# Designing a minibinder for a Nitrosopumilus HPt domain-containing protein

The target is an HPt domain-containing protein from Nitrosopumilus.

Target sequence: MSDEFLAVATREIGEDLAGLEAIFTICKNDRDVISNADNFQKHTHKIRGLAPMMGKASLGKISGSLDTLLKTVLPGNDVDGIFDLLSEILPFMKSLMADDACDFLAVEEKISKIQNVSN

Starting binder sequence: SEEEKEDLIDDLPNFLGVQPKALGIILNAHEKGEYKSEEEFKSRLENLEKDYIKIMGELAAAA

The predicted pose of the binder on its target:
Amino acid sequence: MSDEFLAVATREIGEDLAGLEAIFTICKNDRDVISNADNFQKHTHKIRGLAPMMGKASLGKISGSLDTLLKTVLPGNDVDGIFDLLSEILPFMKSLMADDACDFLAVEEKISKIQNVSN
Amino acid sequence: SEEEKEDLIDDLPNFLGVQPKALGIILNAHEKGEYKSEEEFKSRLENLEKDYIKIMGELAAAA
Repeated sequence: MSDEFLAVATREIGEDLAGLEAIFTICKNDRDVISNADNFQKHTHKIRGLAPMMGKASLGKISGSLDTLLKTVLPGNDVDGIFDLLSEILPFMKSLMADDACDFLAVEEKISKIQNVSN
Repeated sequence: SEEEKEDLIDDLPNFLGVQPKALGIILNAHEKGEYKSEEEFKSRLENLEKDYIKIMGELAAAA
């Protein structure tokens, strides 16, 4: 991708990461996260789409895993541990913008555990 | 692959949302005289066009 494309995509992913943080800041527990799942998912969907085009494969994969989790969350359904998960993953996603070589496998495993418990 | 095609189709609106903004950067830099030559300006436009051709080519190859 051209330098100008990468510059815009980088800025937009940064805005989406800030959006995720802003929503998370008003959340106090798993129920608050579930109540805002559609707002979170809007950001994870954009990052999932843009990150691979920038060569940020790990960020794309983590964002895709969160996007899938957030799509399955419905009002009235409980997802234990999603608040703690986001508290850990959001800072990690910002780190992946700087260094895509960060160990994301441990984070993927945590997402998978929450999806399995919720089923 | 079919999975790669579905991912590209789902992501195409995000790509098409970024492309005009990247063009805006190039046009603004040209207006401000930030390029050293008309050739540099044209090269930046061509690179942006190559991004579009690359994405459309990947979509066609995934079909």

All structures and outcomes here are computed by a model, and none has been measured.

## Mutant 1

What happens on changing the binder's glutamate 31 to alanine, a first-helix position with no steady target contact?

Predicted binding is unchanged, and the starting design remains the incumbent, the best so far. Ala31 makes no lasting contact either, which probably explains why the lost charge goes unnoticed.

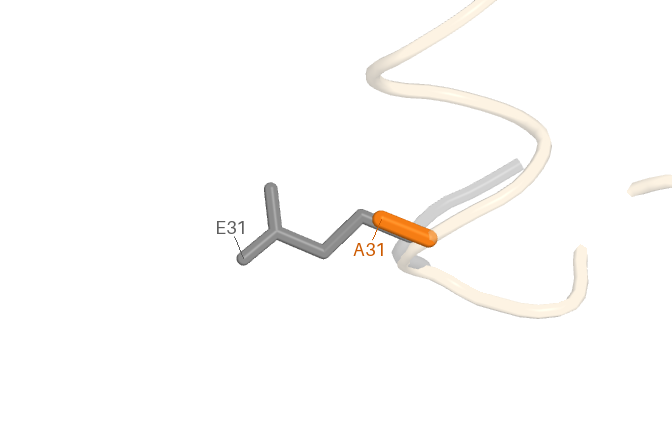
Glutamate 31 to alanine, with no target residue near enough to draw; close-ups show old side chains in gray, new ones in orange and target residues in blue. Here and below, any dashes link polar atoms that lie close in one sampled model; the text follows the consensus of the predictions, so the two can differ.

## Mutant 2

The binder's Val18 rests against target Phe5, Val8 and Leu50, its Ala22 meets target Glu4, and its Leu48 grazes target Ser2. What follows from changing valine 18 to tyrosine, alanine 22 to isoleucine and leucine 48 to threonine?

The mutant ranks lower and is dropped. The model cannot place it confidently, so its contacts are unknown. Larger side chains at 18 and 22 may crowd the interface, though Thr48 could also contribute.

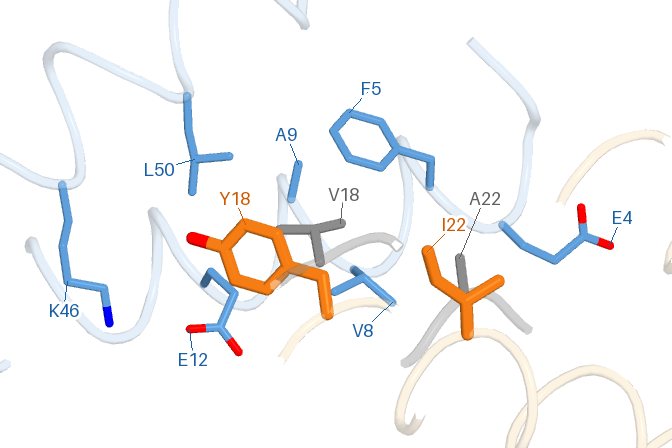
Valine 18 to tyrosine and alanine 22 to isoleucine, with target Glu4, Phe5, Val8 and Leu50 among the residues drawn.

## Mutant 3

How does the binder respond to changing phenylalanine 15 to tyrosine and aspartate 51 to methionine? Phe15 touches target Met1, Phe5 and Met53, while Asp51 lies against target Met1 and Ser2, hydrogen-bonding to the serine.

It ranks about level, so the incumbent stays. Tyr15 keeps Phe5 and Met53, and Met51 trades the hydrogen bonds for packing on Met1 and Phe5. Binder Asn47 and Leu48 settle against Ser2, with Leu48 also reaching Phe5, while binder Ile55 leaves Met1. New packing plausibly offsets the lost polar contacts.

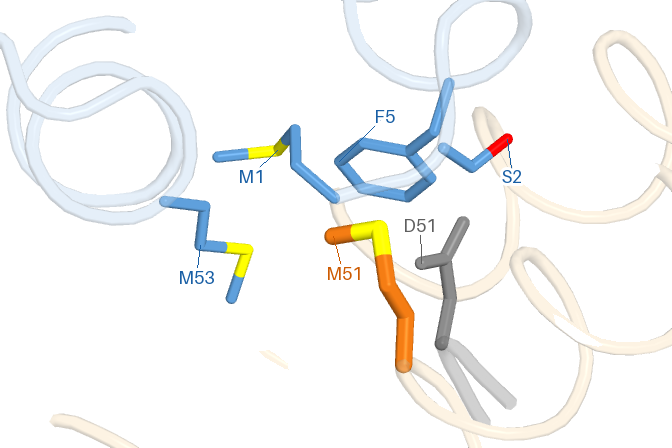
Aspartate 51 to methionine, with target Met1, Ser2, Phe5 and Met53.

## Mutant 4

Binder Asn14 touches target Leu50, whereas Lys5 and Gly17 have no steady partner. What comes of changing lysine 5 to arginine, asparagine 14 to glutamate and glycine 17 to aspartate?

Predicted binding is improved, and this becomes the incumbent. Glu14 hydrogen-bonds to target His45 and lies against Lys46 and Leu50. Asp17 forms a salt bridge with target Lys46, despite sitting near the like-charged Glu12, and Arg5 stays free. The new polar contacts may help, as may replacing a flexible glycine in a helix, but the effects cannot be separated.

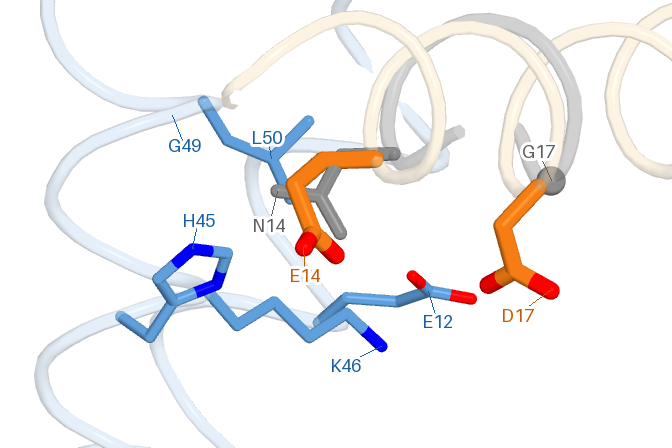
Asparagine 14 to glutamate and glycine 17 to aspartate, with target Glu12, His45, Lys46, Gly49 and Leu50.

## Mutant 5

What if the binder changes aspartate 7 to threonine, isoleucine 26 to valine and arginine 44 to leucine? In the incumbent, Asp7 has no steady contact, Ile26 touches target Glu4, and Arg44 forms salt bridges with target Asp3 and Glu4.

The modelled interaction gets much weaker, with no reliable pose, and the mutant is discarded. Losing the positive charge that faces this acidic patch is a likely cause, although it is not tested alone.

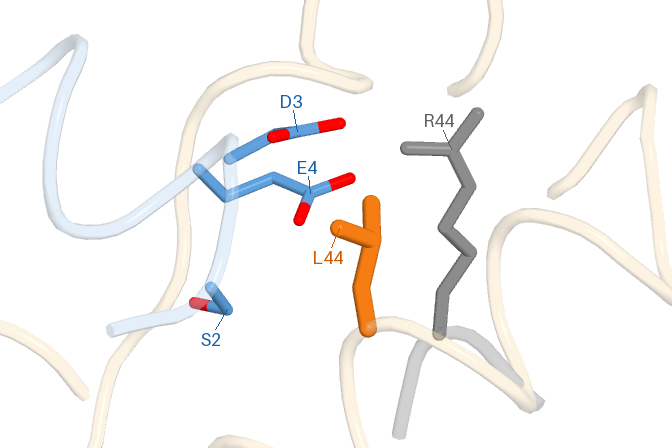
Arginine 44 to leucine, laid onto the earlier design's pose, with target Ser2, Asp3 and Glu4.

## Mutant 6

Binder Glu14 contacts target His45, Lys46 and Leu50, and binder Phe15 now touches target Phe5 and Met53. How does changing glutamate 14 to arginine and phenylalanine 15 to methionine turn out?

This mutant is predicted to bind more weakly and is set aside. Arg14 loses the His45 hydrogen bond, Met15 keeps only Met53, and binder Val18 loses Leu50. Binder Asp7, Asp10 and Lys54 gain contacts with target Arg48, His45 and Met1, respectively. A positive charge beside Lys46 may be unfavorable, and thinner packing could add to the cost.

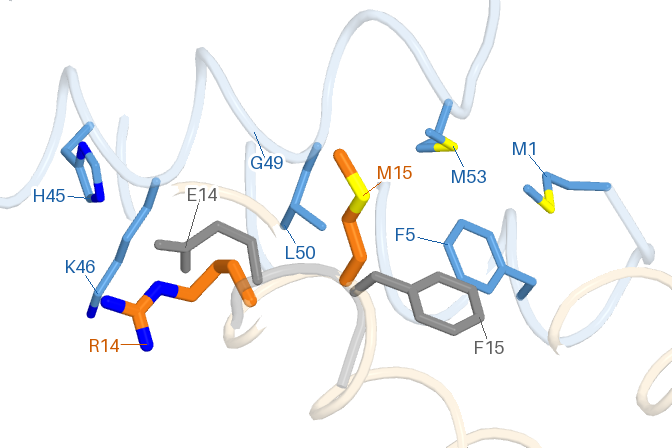
Glutamate 14 to arginine and phenylalanine 15 to methionine, shown with target residues including Phe5, His45, Lys46 and Met53.

## Mutant 7

Binder Asp11 forms a salt bridge with target Arg48 and sits against target Gly49. What is the effect of changing aspartate 11 to asparagine?

Predicted binding holds steady, and the incumbent stands. Asn11 loses the salt bridge but keeps Gly49, suggesting that a small polar side chain serves here even without a charge.

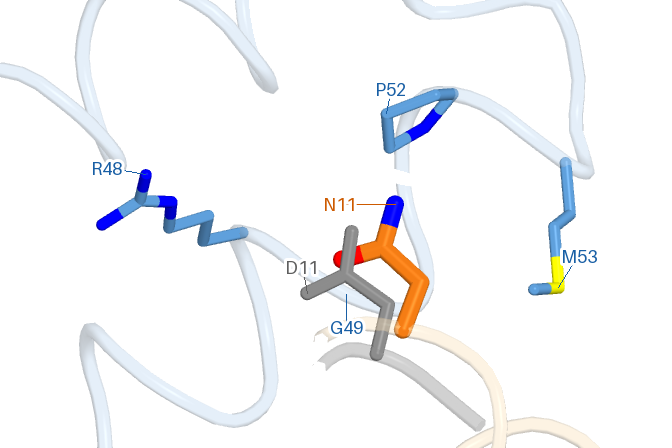
Aspartate 11 to asparagine, with target Arg48, Gly49, Pro52 and Met53.

## Mutant 8

What results from changing the binder's glutamate 4, isoleucine 9 and asparagine 47 to alanine? The first two have no steady target contact, and Asn47 only brushes target Ser2.

The ranking is essentially the same, so none is kept. Ala4 and Ala9 stay free, and Ala47 still brushes Ser2. Binder Lys54 gains target Met1, while binder Arg44 loses its bridge to target Asp3, which therefore seems dispensable.

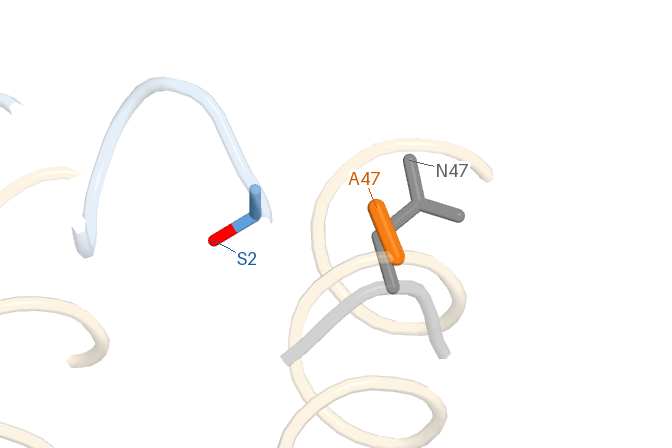
Asparagine 47 to alanine, with target Ser2.

## Mutant 9

Binder Phe15 touches target Phe5 and Met53, Asp17 sits by target Lys46 and Glu12, and Ile26 meets target Glu4. Where does the design land after changing phenylalanine 15 to leucine, aspartate 17 to asparagine and isoleucine 26 to valine?

It ranks alongside the incumbent, which stays. Leu15 touches Leu50 and Met53, Val26 keeps Glu4, and Asn17 gives up both the attraction to Lys46 and the repulsion from Glu12, which may cancel. Binder Val18 loses Leu50, while binder Lys54 and Glu58 reach Met53 and Lys54 also meets Met1. Tolerance of Val26 here points to the other substitutions in mutant 5.

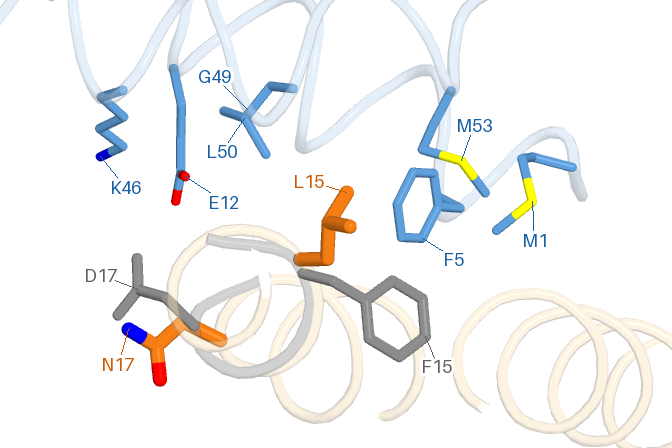
Phenylalanine 15 to leucine and aspartate 17 to asparagine, with target Phe5, Glu12, Lys46, Leu50 and Met53 among those drawn.

## Mutant 10

Binder Val18 sits against target Phe5, Val8 and Leu50. What does changing valine 18 to tryptophan do?

Predicted binding is sharply reduced, and the substitution is rejected. No dependable pose emerges. This lone change suggests that the hydrophobic patch has too little room for a large ring, consistent with Tyr18 in mutant 2.

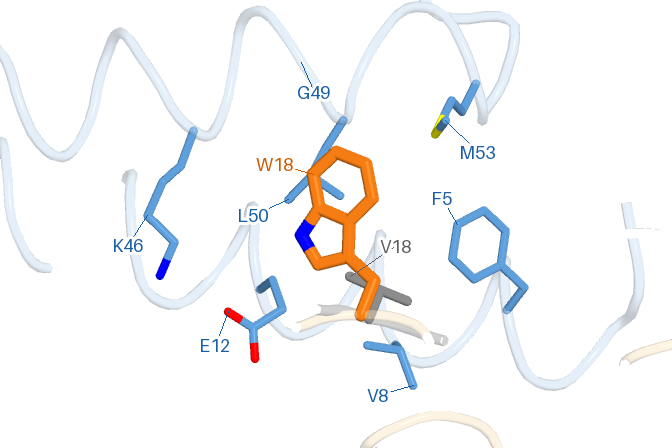
Valine 18 to tryptophan, with target residues including Phe5, Val8 and Leu50.

## Mutant 11

How does the binder fare on changing glutamate 14 to threonine and alanine 22 to glutamate? Glu14 contacts target His45, Lys46 and Leu50, and Ala22 lies against target Glu4.

It ranks far lower, cannot be docked with confidence and is dropped. Glu22 would bring bulk and a like charge next to Glu4, while branched Thr14 is less suited to a helix. Either could be responsible.

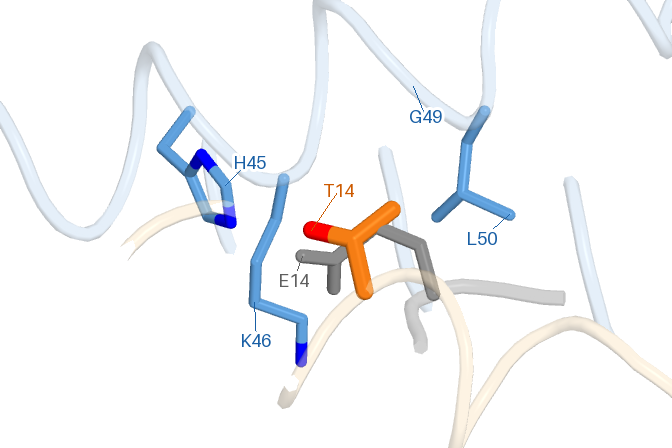
Glutamate 14 to threonine, with target His45, Lys46, Gly49 and Leu50.

## Mutant 12

Binder Glu14 hydrogen-bonds to target His45, Val18 covers the target's hydrophobic patch, and Asp51 hydrogen-bonds to target Ser2. What follows from changing glutamate 14 to aspartate, valine 18 to glutamate and aspartate 51 to glycine?

The modelled interaction weakens greatly, leaving no trustworthy pose, and the incumbent remains. Burying a charge at 18 is probably costly. Gly51 also removes a side chain without the replacement packing that methionine offered, and may loosen the second helix.

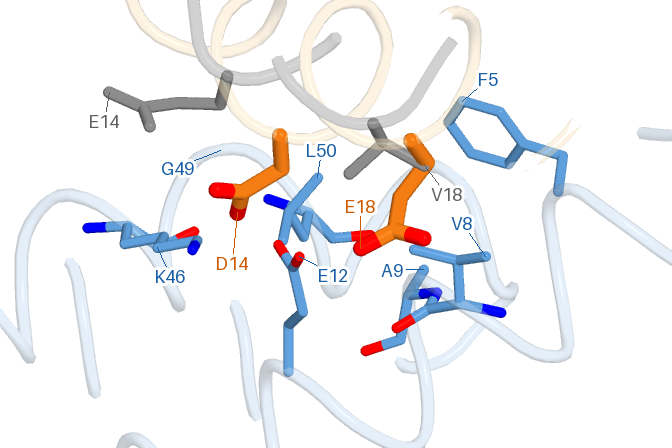
Valine 18 to glutamate and glutamate 14 to aspartate, laid onto the earlier design's pose, with target residues including Phe5, Val8, Lys46 and Leu50.

## Mutant 13

What happens on changing the binder's isoleucine 9, proline 20 and asparagine 47 to alanine? Ile9 and Pro20, both in the first helix, have no steady target contact, and Asn47 grazes target Ser2.

The mutant is predicted to bind more tightly and takes over as incumbent. The alanines make no new contacts. Binder Val18 gains target Ala9, while binder Glu14 loses target Leu50 and Arg44 loses target Asp3. Mutant 8 shares the substitutions at 9 and 47 without a gain, so removing the helix-disrupting proline is the likeliest explanation.

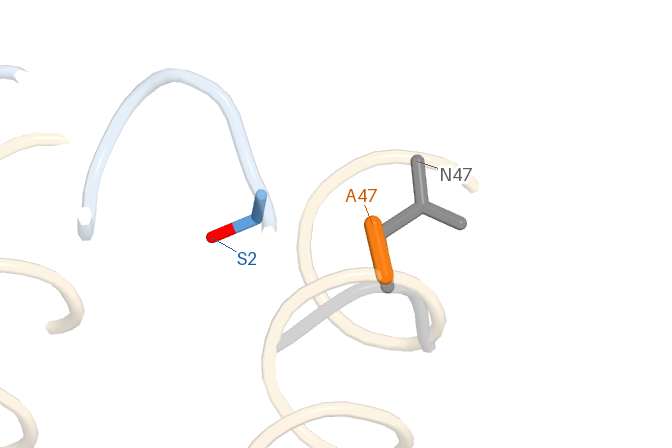
Asparagine 47 to alanine, beside target Ser2.

## Mutant 14

Binder Asp11 contacts target Arg48 and Gly49, Glu14 now touches only target Lys46, and Ile55 meets target Met1 and Met53. What comes of changing aspartate 11 to asparagine, glutamate 14 to aspartate and isoleucine 55 to phenylalanine?

Predicted binding is unchanged, and nothing is carried forward. Asn11 retains only Gly49, Phe55 retains only Met53, and Asp14 brushes target His45, Lys46 and Leu50. Tolerance of Asp14 suggests that the trouble in mutant 12 lies at 18 or 51.

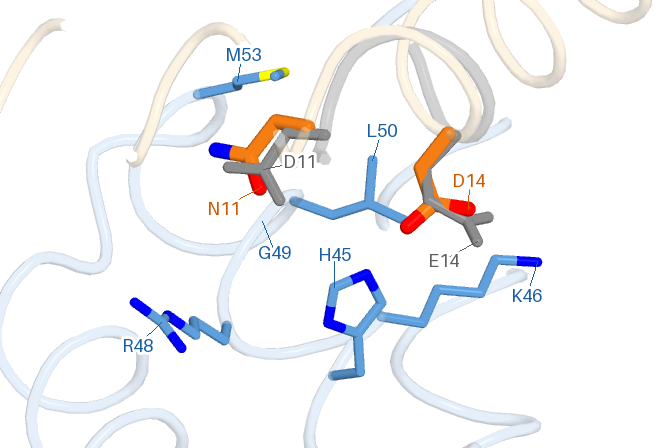
Aspartate 11 to asparagine and glutamate 14 to aspartate, with target His45, Lys46, Arg48 and Gly49 among the residues shown.

## Mutant 15

Binder Glu14 lies against target Lys46. What is the effect of changing glutamate 14 to asparagine, the starting residue?

The design ranks higher and becomes the incumbent. Asn14 only skims Lys46 and target Leu50, so the contacts do not explain the gain. The result suggests that Glu14 was not what helped mutant 4, or that its value faded as the binder changed.

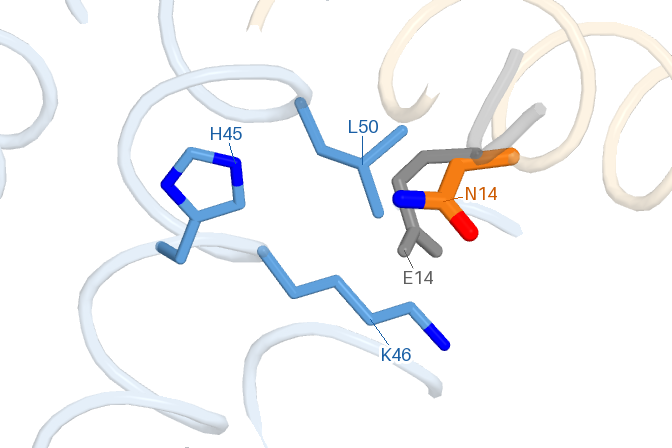
Glutamate 14 to asparagine, with target His45, Lys46 and Leu50.

## Mutant 16

Neither Leu12 in the binder's first helix nor Glu34 in its loop has a steady target contact. What results from changing leucine 12 to valine and glutamate 34 to leucine?

The modelled interaction gets stronger, making this the new incumbent. Neither new residue engages the target. However, binder Asp7 gains target His45, Ile55 moves from target Met1 to Phe5, and Leu59 reaches target Met53. The pair may act indirectly by adjusting how the helices sit.

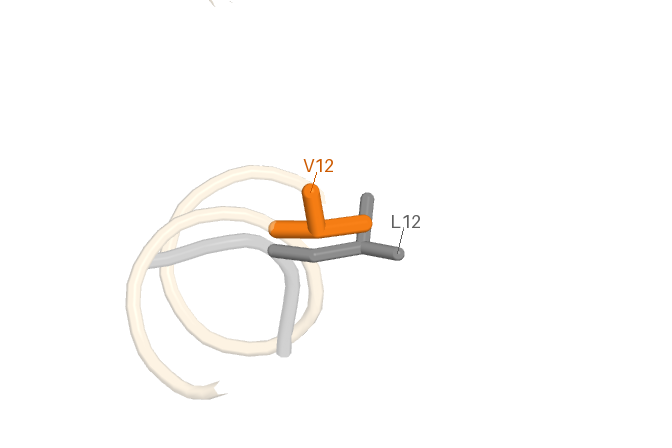
Leucine 12 to valine, with no target residue close enough to draw.

## Mutant 17

Binder Glu3 forms a salt bridge with target Lys71, Asp7 and Asp11 both pair with target Arg48, and Asp7 also touches target His45. How does changing glutamate 3 to glutamine, aspartate 7 to lysine and aspartate 11 to tyrosine turn out?

Predicted binding falls steeply, and the mutant is discarded. Gln3 loses its partner, Lys7 merely grazes Arg48, and Tyr11 hydrogen-bonds to Arg48 while lying against it and target Gly49. Binder Asp10 loses His45, and Ile55 slips from target Phe5 back to Met1. Since Asp11's charge alone proved expendable, the likely cost is removing these acids together and putting a positive charge by Arg48.

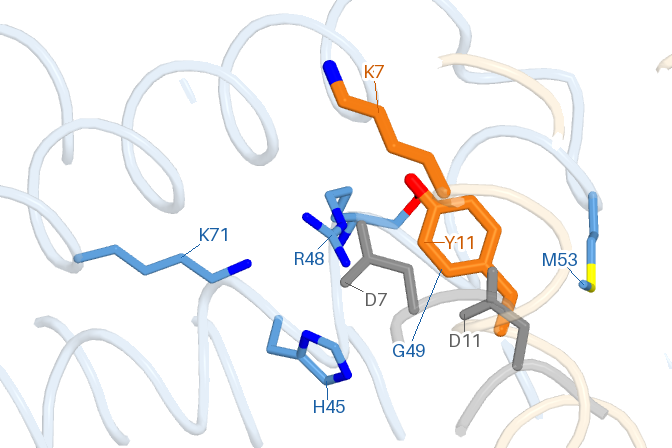
Aspartate 11 to tyrosine and aspartate 7 to lysine, with target His45, Arg48, Gly49, Met53 and Lys71.

## Mutant 18

What if the binder changes glutamate 3 to leucine, alanine 22 to arginine and leucine 59 to lysine? Glu3 pairs with target Lys71, Ala22 sits against target Glu4 and Phe5, and Leu59 touches target Met53.

It ranks far below the incumbent, has no credible pose and is dropped. Arginine could complement Glu4, but every mutant with a larger residue at 22 ranks lower, hinting at limited room. The lost salt bridge and the charge beside Met53 may matter too.

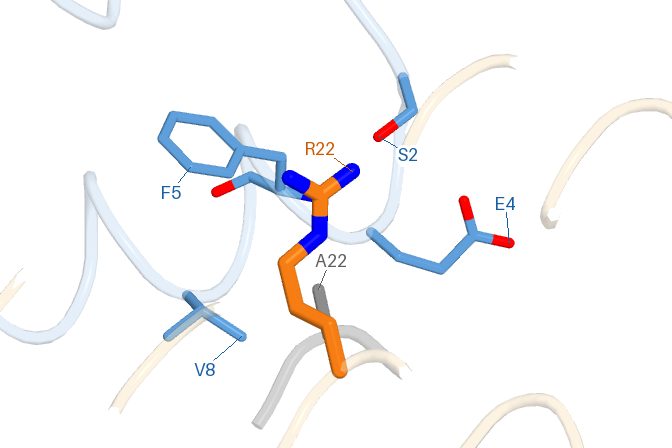
Alanine 22 to arginine, laid onto the earlier design's pose, with target Ser2, Glu4, Phe5 and Val8.

## What the predictions favor

The best design is mutant 16, which ranks far above the start and has a confidently predicted interface. It carries Arg5, Ala9, Val12, Asp17, Ala20, Leu34 and Ala47, with Asn14 restored.

Final binder sequence: SEEEREDLADDVPNFLDVQAKALGIILNAHEKGLYKSEEEFKSRLEALEKDYIKIMGELAAAA

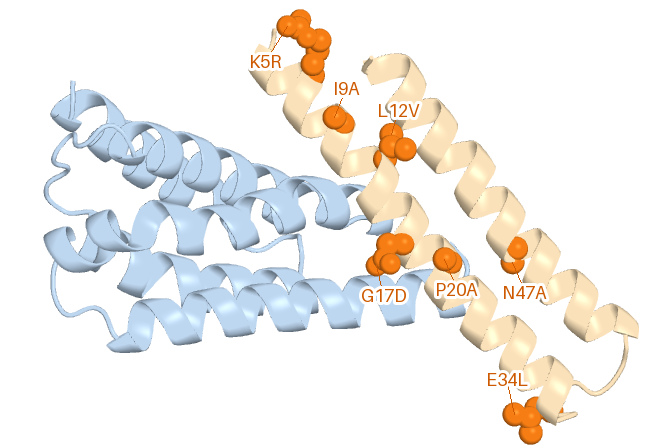
The final complex, with the target pale blue, the binder pale orange and side chains that differ from the start as orange spheres.

The predictions favor a compact hydrophobic residue at binder position 18, where valine meets target Phe5, Val8, Ala9 and Leu50. Binder Phe15, Ile55 and Leu59 extend this packing across target Phe5 and Met53, and position 15 appears to accept tyrosine or leucine. Position 22 seems best kept as alanine, although it is never varied alone.

Around this core, the favored design matches the target's charges. Binder Glu3, Asp7, Asp10 and Asp11 face target Lys71, Arg48 and His45, while binder Lys21 and Arg44 pair with target Glu12 and Glu4. Binder Asp51 hydrogen-bonds to target Ser2, and asparagine is preferred at binder position 14. Positions away from the interface also appear to matter, with alanine favored over proline at 20.

The predictions argue against large rings at 18 and, less directly, against a charge at 18, bulk at 22, positive charges at 7 or 14, losing Arg44, or stripping several acids from the start of the binder's first helix.